# Binder variants against a *Eubacterium* plasmid stabilization system protein

The target was a plasmid stabilization system protein from *Eubacterium*, or possibly one domain of it.

Target sequence: MKSYEVIVTDAARKDIERIWRYITTELFEPDAAKTFKKRLMSEILKLGQMPARHSIYRKEPWAARGIRFFKTGHFLTFFIILESEQQVYVLRTVYEKRNLEDIWN

Starting minibinder sequence: MSEEKKKEILKDIRKAMYEVDQAIQELKNGEISKDEAAIEIKAAVKKVLKKYGASDKQIKRVLKRLAKDFAKGDLNLKRMYKKIFEILQ

Predicted structure:
């Protein structure tokens, strides 16, 4: 079974911090924020194994770029697999109900 | 408040209640955790309150009460709809 190095980009790290702040300070849910962060980091670490089990995001141009995603609650985490390098790059984490076009344009 | 504005507010409140109901169904189906449902329910209610000018203090009070009702299994969508509208008119 191949093992992949999981790399969290600065953009994804900043997204996660922004979401943590939102849940904590705007929704007043510090315990839920802890649960979210714990689950998200666990799912990110699991990308070291069989990352291709997660679907390609169906909308173009992201599908042609091989961008994959998984859900944690209603937050989407986007990543790509660099097979020749055995690396996974975590690109962004965003709220599912946000306009996703604004994230990459 | 104009009738057009009132209709817009009521439409957005109904949308928020639909989102709340969906989070509750997802929780019951085991699709999300209770903490994840709490995030979704509070986000839906905060969004409509913020859009129509509720103060930060009003929003905090509503979300606190909502959390208590949710924890007890006492969430009533009809009462929540009515309360939100009362705050926004």
């Amino acid at each position: 079974m191949k093992s992949y190095e999981v790399i969290v980009t600065d953009a994804a790290r900043k997204d996660i911090e922004r979401i943590w702040r939102y849940i904590t300070t705007e929704l007043f849910e510090p315990d839920a924020a802890k649960t979210f962060k714990k689950r998200l980091m666990s799912e990110i670490l699991k990308l070291g194994q069989m990352p291709a089990r997660h679907s390609i995001y169906r909308k173009e141009p992201w599908a042609a770029r091989g961008i994959r995603f998984f859900k944690t609650g209603h937050f989407l985490t986007f990543f790509i697999i660099l097979e020749s390098e055995q690396q996974v790059y975590v690109l962004r984490t965003v709220y599912e109900k946000r306009n996703l076009e604004d994230i990459w344009n | 408040m104009s009738e057009e504005k009132k209709k817009e507010i009521l439409k957005d409140i109904r949308k928020a209640m639909y989102e709340v109901d969906q989070a509750i169904q997802e929780l019951k189906n085991g699709e999300i955790s209770k903490d994840e449902a709490a995030i979704e329910i509070k986000a839906a209610v905060k969004k409509v309150l913020k859009k129509y000018g509720a103060s930060d203090k009003q929003i905090k009070r509503v979300l606190k009460r909502l959390a208590k009702d949710f924890a007890k299994g006492d969430l009533n969508l009809k009462r929540m709809y009515k309360k939100i509208f009362e705050i926004l008119q």

All structures and binding effects were computed, not measured, and would require confirmation by experiment.

## Variant 1

The binder substitutions p.Asp35Ser + p.Lys46Phe gave a predicted gain of affinity over the starting design. In helix 2, Ser35 retained contact with target Ala32 but lost the packing and hydrogen bond to target Thr35. Phe46 gave up a salt bridge to target Glu26, still lay against that residue and Leu27, and also reached Tyr22. Binder Ile39 additionally touched target Phe75. Broader nonpolar contact may have outweighed the lost polar bonds, although neither substitution was tested alone. This variant became the reference, the best design so far.

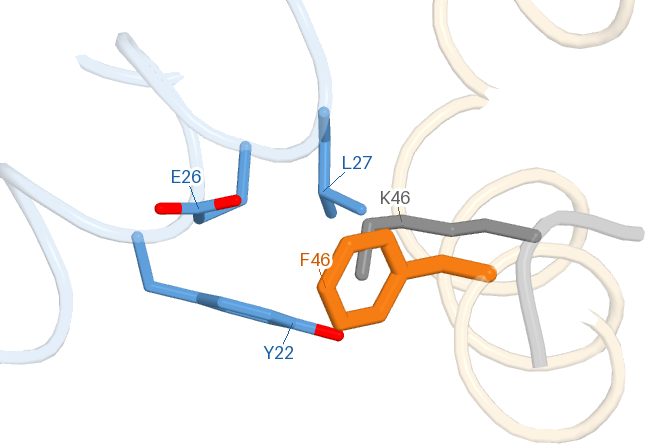
Close-up of p.Lys46Phe, with the old side chain in gray, the new one in orange and target Tyr22, Glu26 and Leu27 in blue. In every panel, a dashed line is a polar contact in that particular model; some don't hold up in repeat predictions, and the text doesn't count them.

## Variant 2

When p.Ala43Lys + p.Phe46Ile was put into the binder, predicted affinity fell sharply, and no reliable complex was obtained. Ala43 had rested against target Tyr95, and Phe46 against Tyr22, Glu26 and Leu27. A charge beside this largely nonpolar patch, or the smaller, branched isoleucine, could have been responsible.

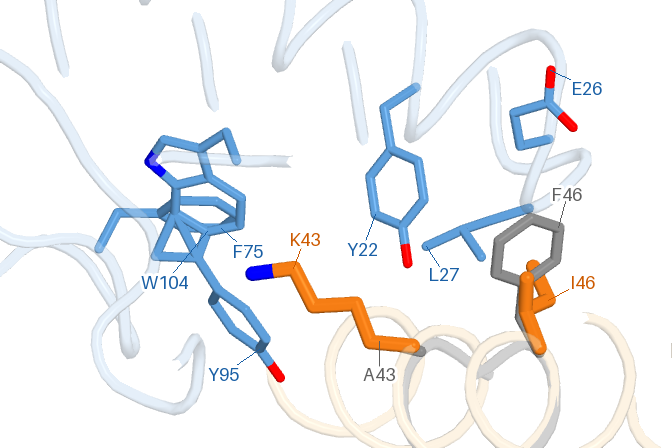
p.Ala43Lys + p.Phe46Ile laid onto the reference pose, with target Tyr22, Leu27 and Tyr95.

## Variant 3

For p.Ser35Asp + p.Ile39Ala, the computed binding verdict was strongly unfavorable, with the binder's position left uncertain. Asp35 merely restored the starting residue, so suspicion fell on the shortening of Ile39, which had made hydrophobic contact with target Ile23, Ala32 and Phe75.

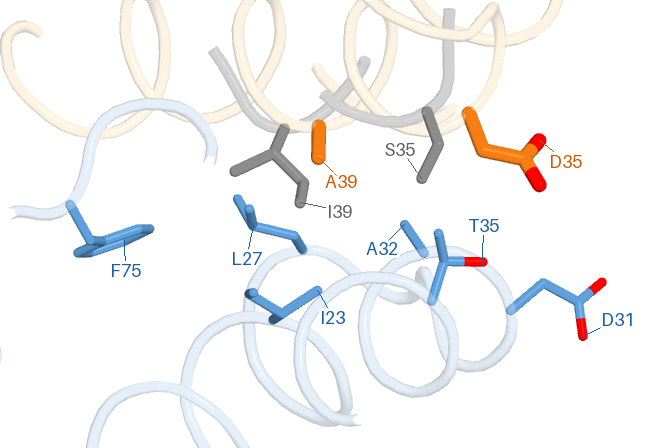
p.Ser35Asp + p.Ile39Ala near target Ile23, Ala32, Thr35 and Phe75.

## Variant 4

When p.Ser33Asp was introduced into the reference, predicted binding was essentially unchanged. Neither residue at this loop position contacted the target consistently. Binder Glu36 gained a hydrogen bond to the backbone of target Gly73 without evident benefit, and the substitution was not retained.

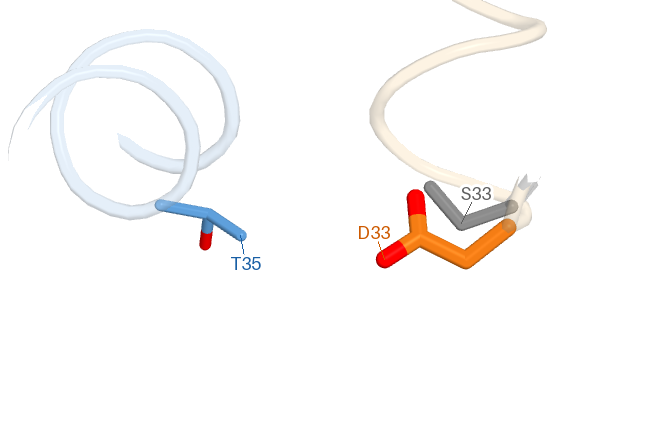
p.Ser33Asp shown with target Thr35.

## Variant 5

With the binder carrying p.Lys42Ile, expected affinity dropped steeply, and no dependable binding mode emerged. Lys42 had lain against target Leu27 and Glu29, formed a salt bridge with Glu29, and hydrogen-bonded to the backbone of Leu27 and Phe28. Isoleucine has no amino group to make these polar bonds, which probably explained the loss.

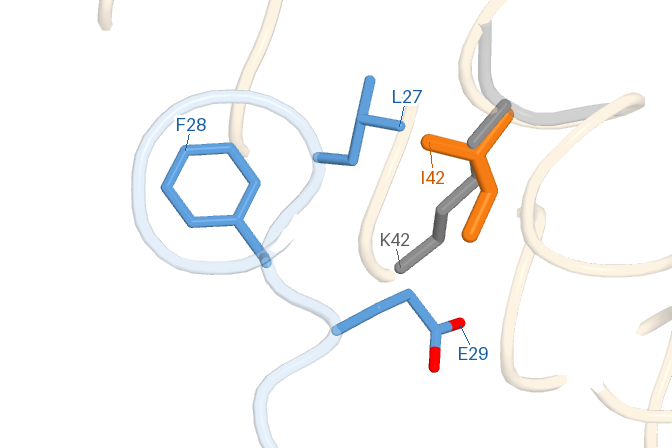
p.Lys42Ile laid onto the reference pose, with target Leu27, Phe28 and Glu29.

## Variant 6

Bearing p.Glu19Thr + p.Ser35Arg, the binder was predicted to bind far less readily. Position 19, in helix 1, only grazed target Lys97 before and after. Arg35 kept the contact with target Ala32, reached Asp31 and hydrogen-bonded to Thr35. However, binder Glu40 no longer packed against target Tyr95, and binder Lys42 lost its bond to the Phe28 backbone. These shifts did not clearly explain so large a decline.

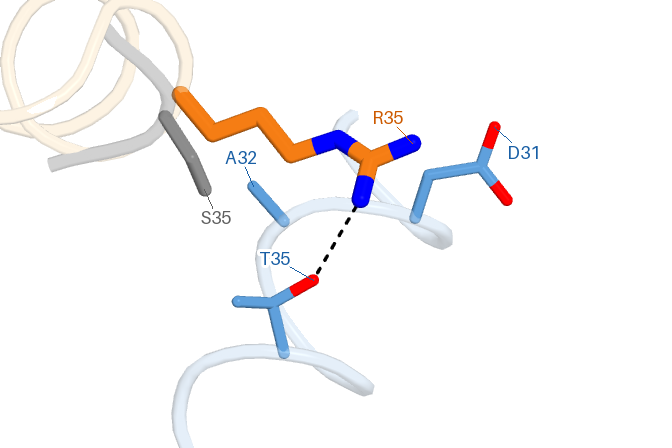
p.Ser35Arg beside target Asp31, Ala32 and Thr35.

## Variant 7

For p.Ala38Glu, the predicted outcome was a large loss of affinity, and the binder could not be placed reliably. Ala38, in helix 2, had only brushed target Glu29. A carboxylate here would probably repel that residue and could compete with it for binder Lys42.

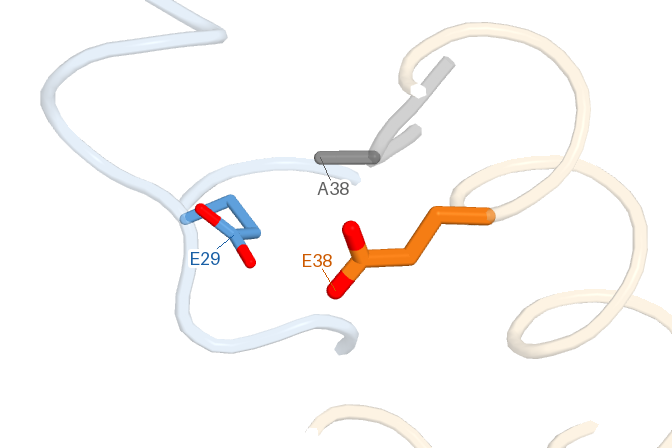
p.Ala38Glu beside target Glu29.

## Variant 8

When p.Lys42Glu + p.Ala43Gly was put into the binder, computed affinity fell greatly, leaving no trustworthy pose. Lys42 had paired with target Glu29, which glutamate would be expected to repel. Glycine removed the methyl group that had touched target Tyr95 and may also have loosened helix 2.

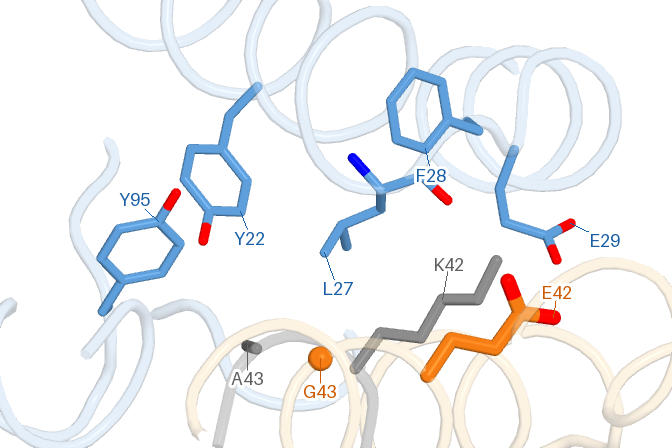
p.Lys42Glu + p.Ala43Gly with target Leu27, Phe28, Glu29 and Tyr95.

## Variant 9

The modelled binding verdict on p.Ile39Ala + p.Glu40Lys was strongly unfavorable, and the arrangement of the complex was uncertain. Ile39 was again shortened, as in variant 3. Glu40 had packed against target His74 and Tyr95, hydrogen-bonded to Tyr95 and formed a salt bridge with Lys97. Both lost hydrophobic bulk and reversed charge were plausible causes.

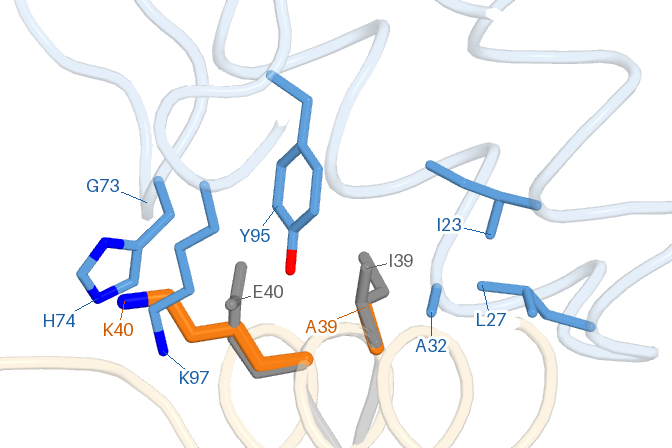
p.Ile39Ala + p.Glu40Lys laid onto the reference pose, with target Ile23, Ala32, His74, Tyr95 and Lys97.

## Variant 10

Introducing p.Ala38Lys into the reference improved predicted binding. Where alanine had scarcely reached target Glu29, lysine lay against it and formed a salt bridge. Binder Glu19 also settled against target Lys97, while binder Lys42 lost its bond to the Phe28 backbone. The contrast with variant 7 suggested that position 38 benefited from a charge opposite to that of Glu29. This variant became the reference.

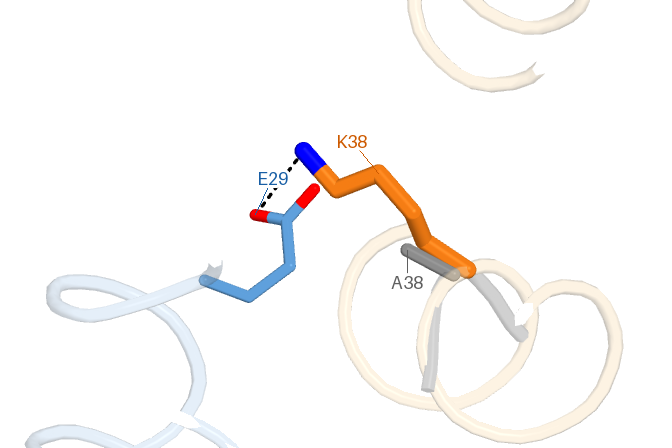
p.Ala38Lys beside target Glu29.

## Variant 11

With p.Glu36Arg + p.Lys42Arg in the binder, expected affinity fell sharply, and no credible pose was found. Glu36, in helix 2, had touched target Gly73 and formed a salt bridge with Arg39, which another arginine would probably repel. Arg42 preserved the positive charge, but its bulkier tip may have fitted poorly by target Leu27 and Glu29.

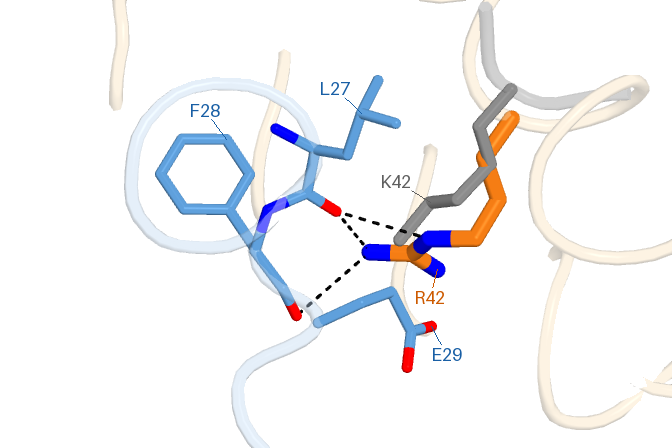
p.Lys42Arg with target Leu27, Phe28 and Glu29.

## Variant 12

Bearing p.Glu36Met + p.Lys38Asn, the binder was predicted to bind much less readily. Met36 touched target Phe36 and Gly73 but could not pair with Arg39. Asn38 offered target Glu29 only a hydrogen bond. Binder Glu40 gained a bond to the backbone of target His74 but lost its salt bridge to Lys97. The new contacts apparently failed to compensate for the lost charge pairing.

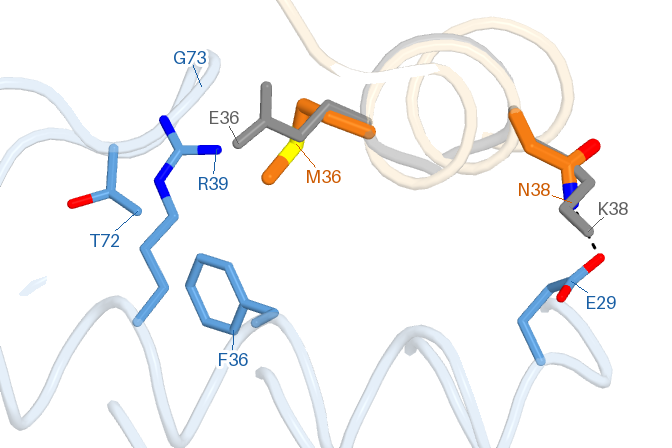
p.Glu36Met + p.Lys38Asn with target Glu29, Phe36, Arg39 and Gly73.

## Variant 13

For p.Glu19Met + p.Lys42Glu, the predicted outcome was a large loss of affinity, without a well-defined complex. Glu19 had rested against target Lys97. Its replacement may have contributed, but charge reversal at position 42 beside target Glu29, shared with variant 8, seemed the likelier cause.

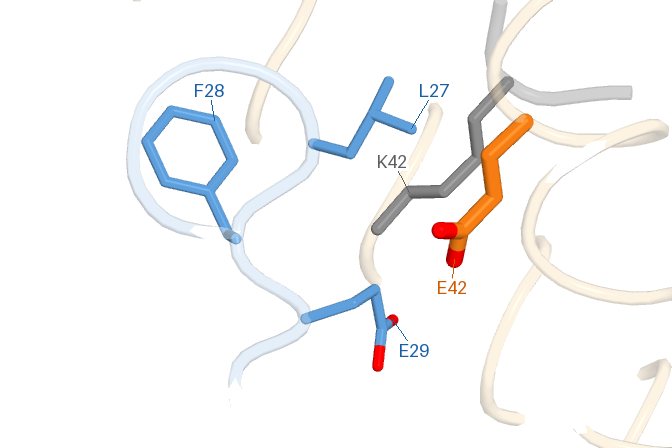
p.Lys42Glu with target Leu27, Phe28 and Glu29.

## Variant 14

When p.Glu19Asp + p.Lys60Gln was put into the binder, computed affinity held about level. Asp19 formed a salt bridge with target Lys97, which glutamate had simply touched. In helix 3, Gln60 lay against target Phe28 as lysine had, suggesting that this contact needed no charge. The reference was retained.

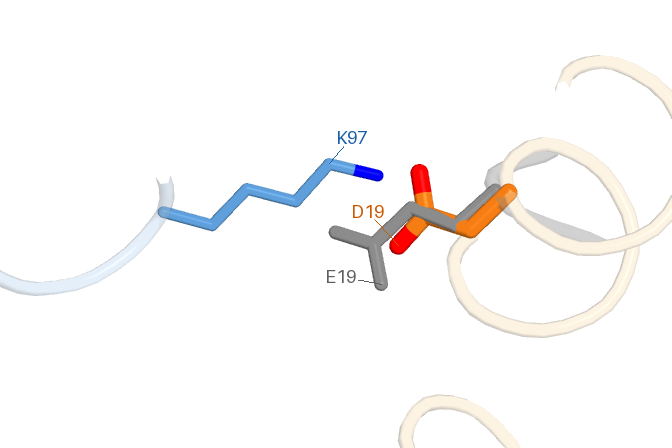
p.Glu19Asp beside target Lys97.

## Variant 15

For p.Glu40Lys, the predicted binding verdict was unfavorable. Lysine still touched target His74 but lost the hydrogen bond to Tyr95 and the salt bridge to Lys97. Binder Glu19 also lost contact with Lys97, and binder Glu26 lost its hydrogen bond to His74. The site therefore appeared to prefer an acid. The decline was milder than in variant 9, further implicating p.Ile39Ala there, although the references differed.

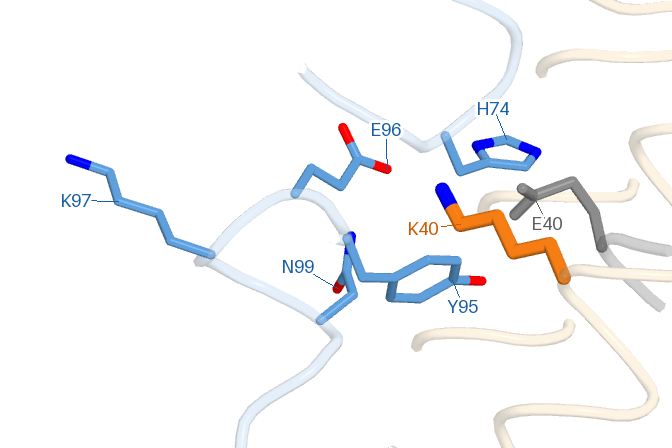
p.Glu40Lys with target His74, Tyr95 and Lys97.

## Variant 16

Introducing p.Phe46Leu + p.Lys60Asp into the reference left modelled binding essentially unchanged. Leu46 preserved the contacts with target Tyr22, Glu26 and Leu27, and Asp60 still touched Phe28. Binder Lys50 gained a salt bridge to target Glu26, while binder Glu19 and Leu63 lost contact with target Lys97 and Leu27, respectively. An aromatic ring thus seemed dispensable at position 46, but neither substitution was carried forward.

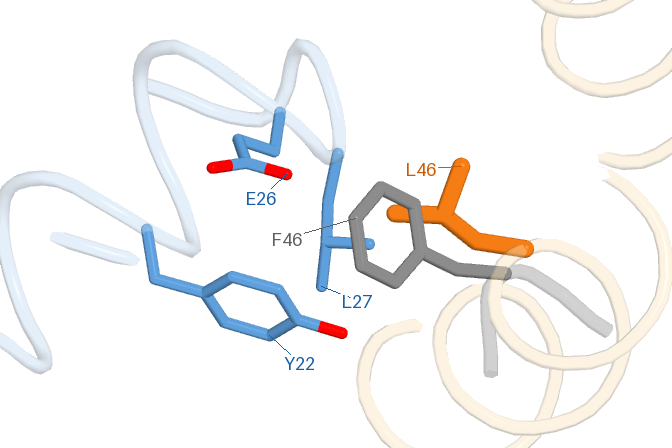
p.Phe46Leu with target Tyr22, Glu26 and Leu27.

## Variant 17

With the binder carrying p.Glu36Ala + p.Glu40Asp, expected affinity fell. Ala36 made no consistent target contact, forfeiting the salt bridge to Arg39. Asp40 touched and hydrogen-bonded to target His74 but no longer bonded to Tyr95 or Lys97, perhaps because it was too short. Either substitution could have caused the decline.

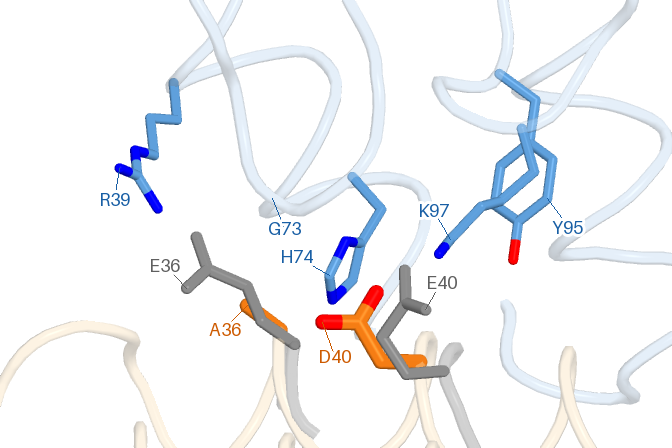
p.Glu36Ala + p.Glu40Asp with target Arg39, His74, Tyr95 and Lys97.

## Variant 18

Bearing p.Glu36Gln + p.Glu40Leu, the binder was predicted to bind far less readily, and its placement was unresolved. The substitutions removed the acids that had paired with target Arg39 and Lys97, and leucine could not hydrogen-bond to Tyr95. Similar bulk without charge seemed insufficient at one or both positions.

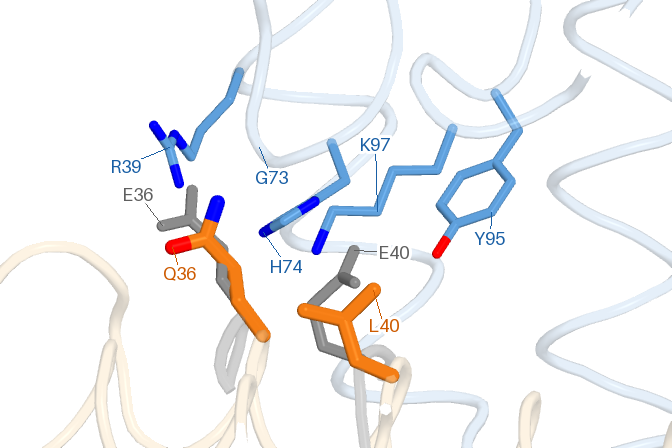
p.Glu36Gln + p.Glu40Leu with target Arg39, His74, Tyr95 and Lys97.

## Variant 19

For p.Ser33Asp + p.Ala43Ile, the predicted outcome was a gain of affinity. Asp33 formed a salt bridge with target Arg39, where serine had made no consistent contact. Ala43 had only skimmed target Tyr22, Leu27 and Tyr95, whereas Ile43 nestled against both tyrosines. Binder Glu19 lost contact with target Lys97. The neutral result of variant 4 hinted that Ile43 mattered, but Asp33 had formed no salt bridge there, so their contributions remained unseparated. Both substitutions were retained.

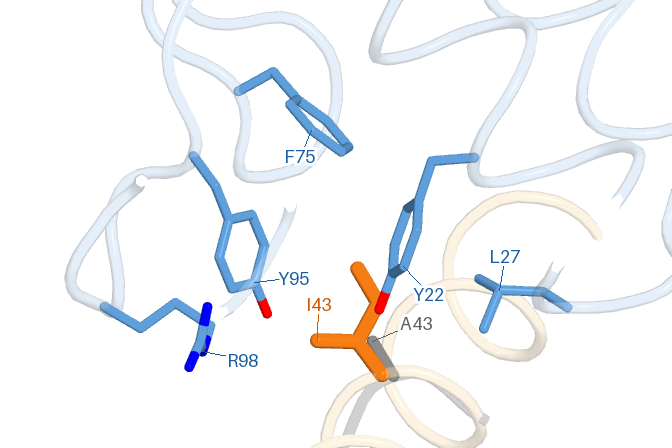
p.Ser33Asp + p.Ala43Ile is represented by p.Ala43Ile, shown with target Tyr22, Leu27 and Tyr95.

## Final design and target preferences

Variant 19 was the best design overall, carrying p.Ser33Asp + p.Asp35Ser + p.Ala38Lys + p.Ala43Ile + p.Lys46Phe. Its predicted binding was far better than that of the starting design, and its interface was modelled with confidence.

Final sequence: MSEEKKKEILKDIRKAMYEVDQAIQELKNGEIDKSEAKIEIKIAVFKVLKKYGASDKQIKRVLKRLAKDFAKGDLNLKRMYKKIFEILQ

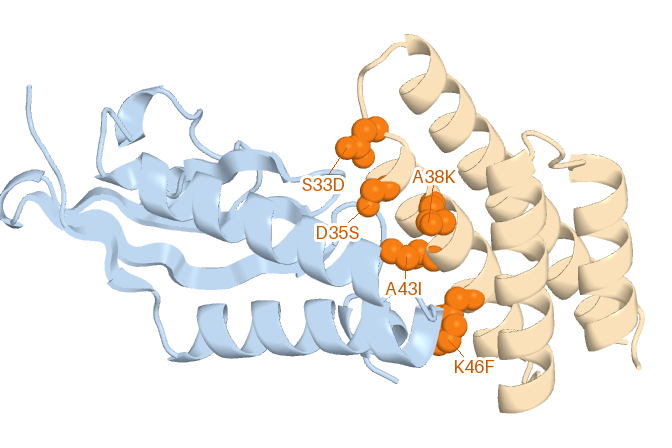
The final complex, with the target in pale blue, the binder in pale orange and side chains differing from the start as orange spheres.

The predictions favored an interface carried mainly by binder helix 2, combining hydrophobic packing with matched charges. The preferred nonpolar residues were Ile39 against target Ile23 and Ala32, Ile43 against Tyr22 and Tyr95, and phenylalanine or leucine at position 46 against Tyr22, Glu26 and Leu27.

Target Glu29 was best met by lysines at positions 38 and 42, the latter also bonding to the Leu27 backbone. Target Arg39 was paired with binder Glu36 and Asp33, while Tyr95 and Lys97 were best served by binder Glu40. Outside helix 2, binder Glu26 hydrogen-bonded to target His74, and binder positions 60 and 63 lay against Phe28, with position 60 appearing tolerant of different charges.

The predictions most directly disfavored glutamate at binder position 38, isoleucine at 42 and lysine at 40. Paired substitutions also argued, less conclusively, against any other replacement tried for Lys42, shortening Ile39, removing the acid at 36, arginine at 35, and lysine or glycine at 43.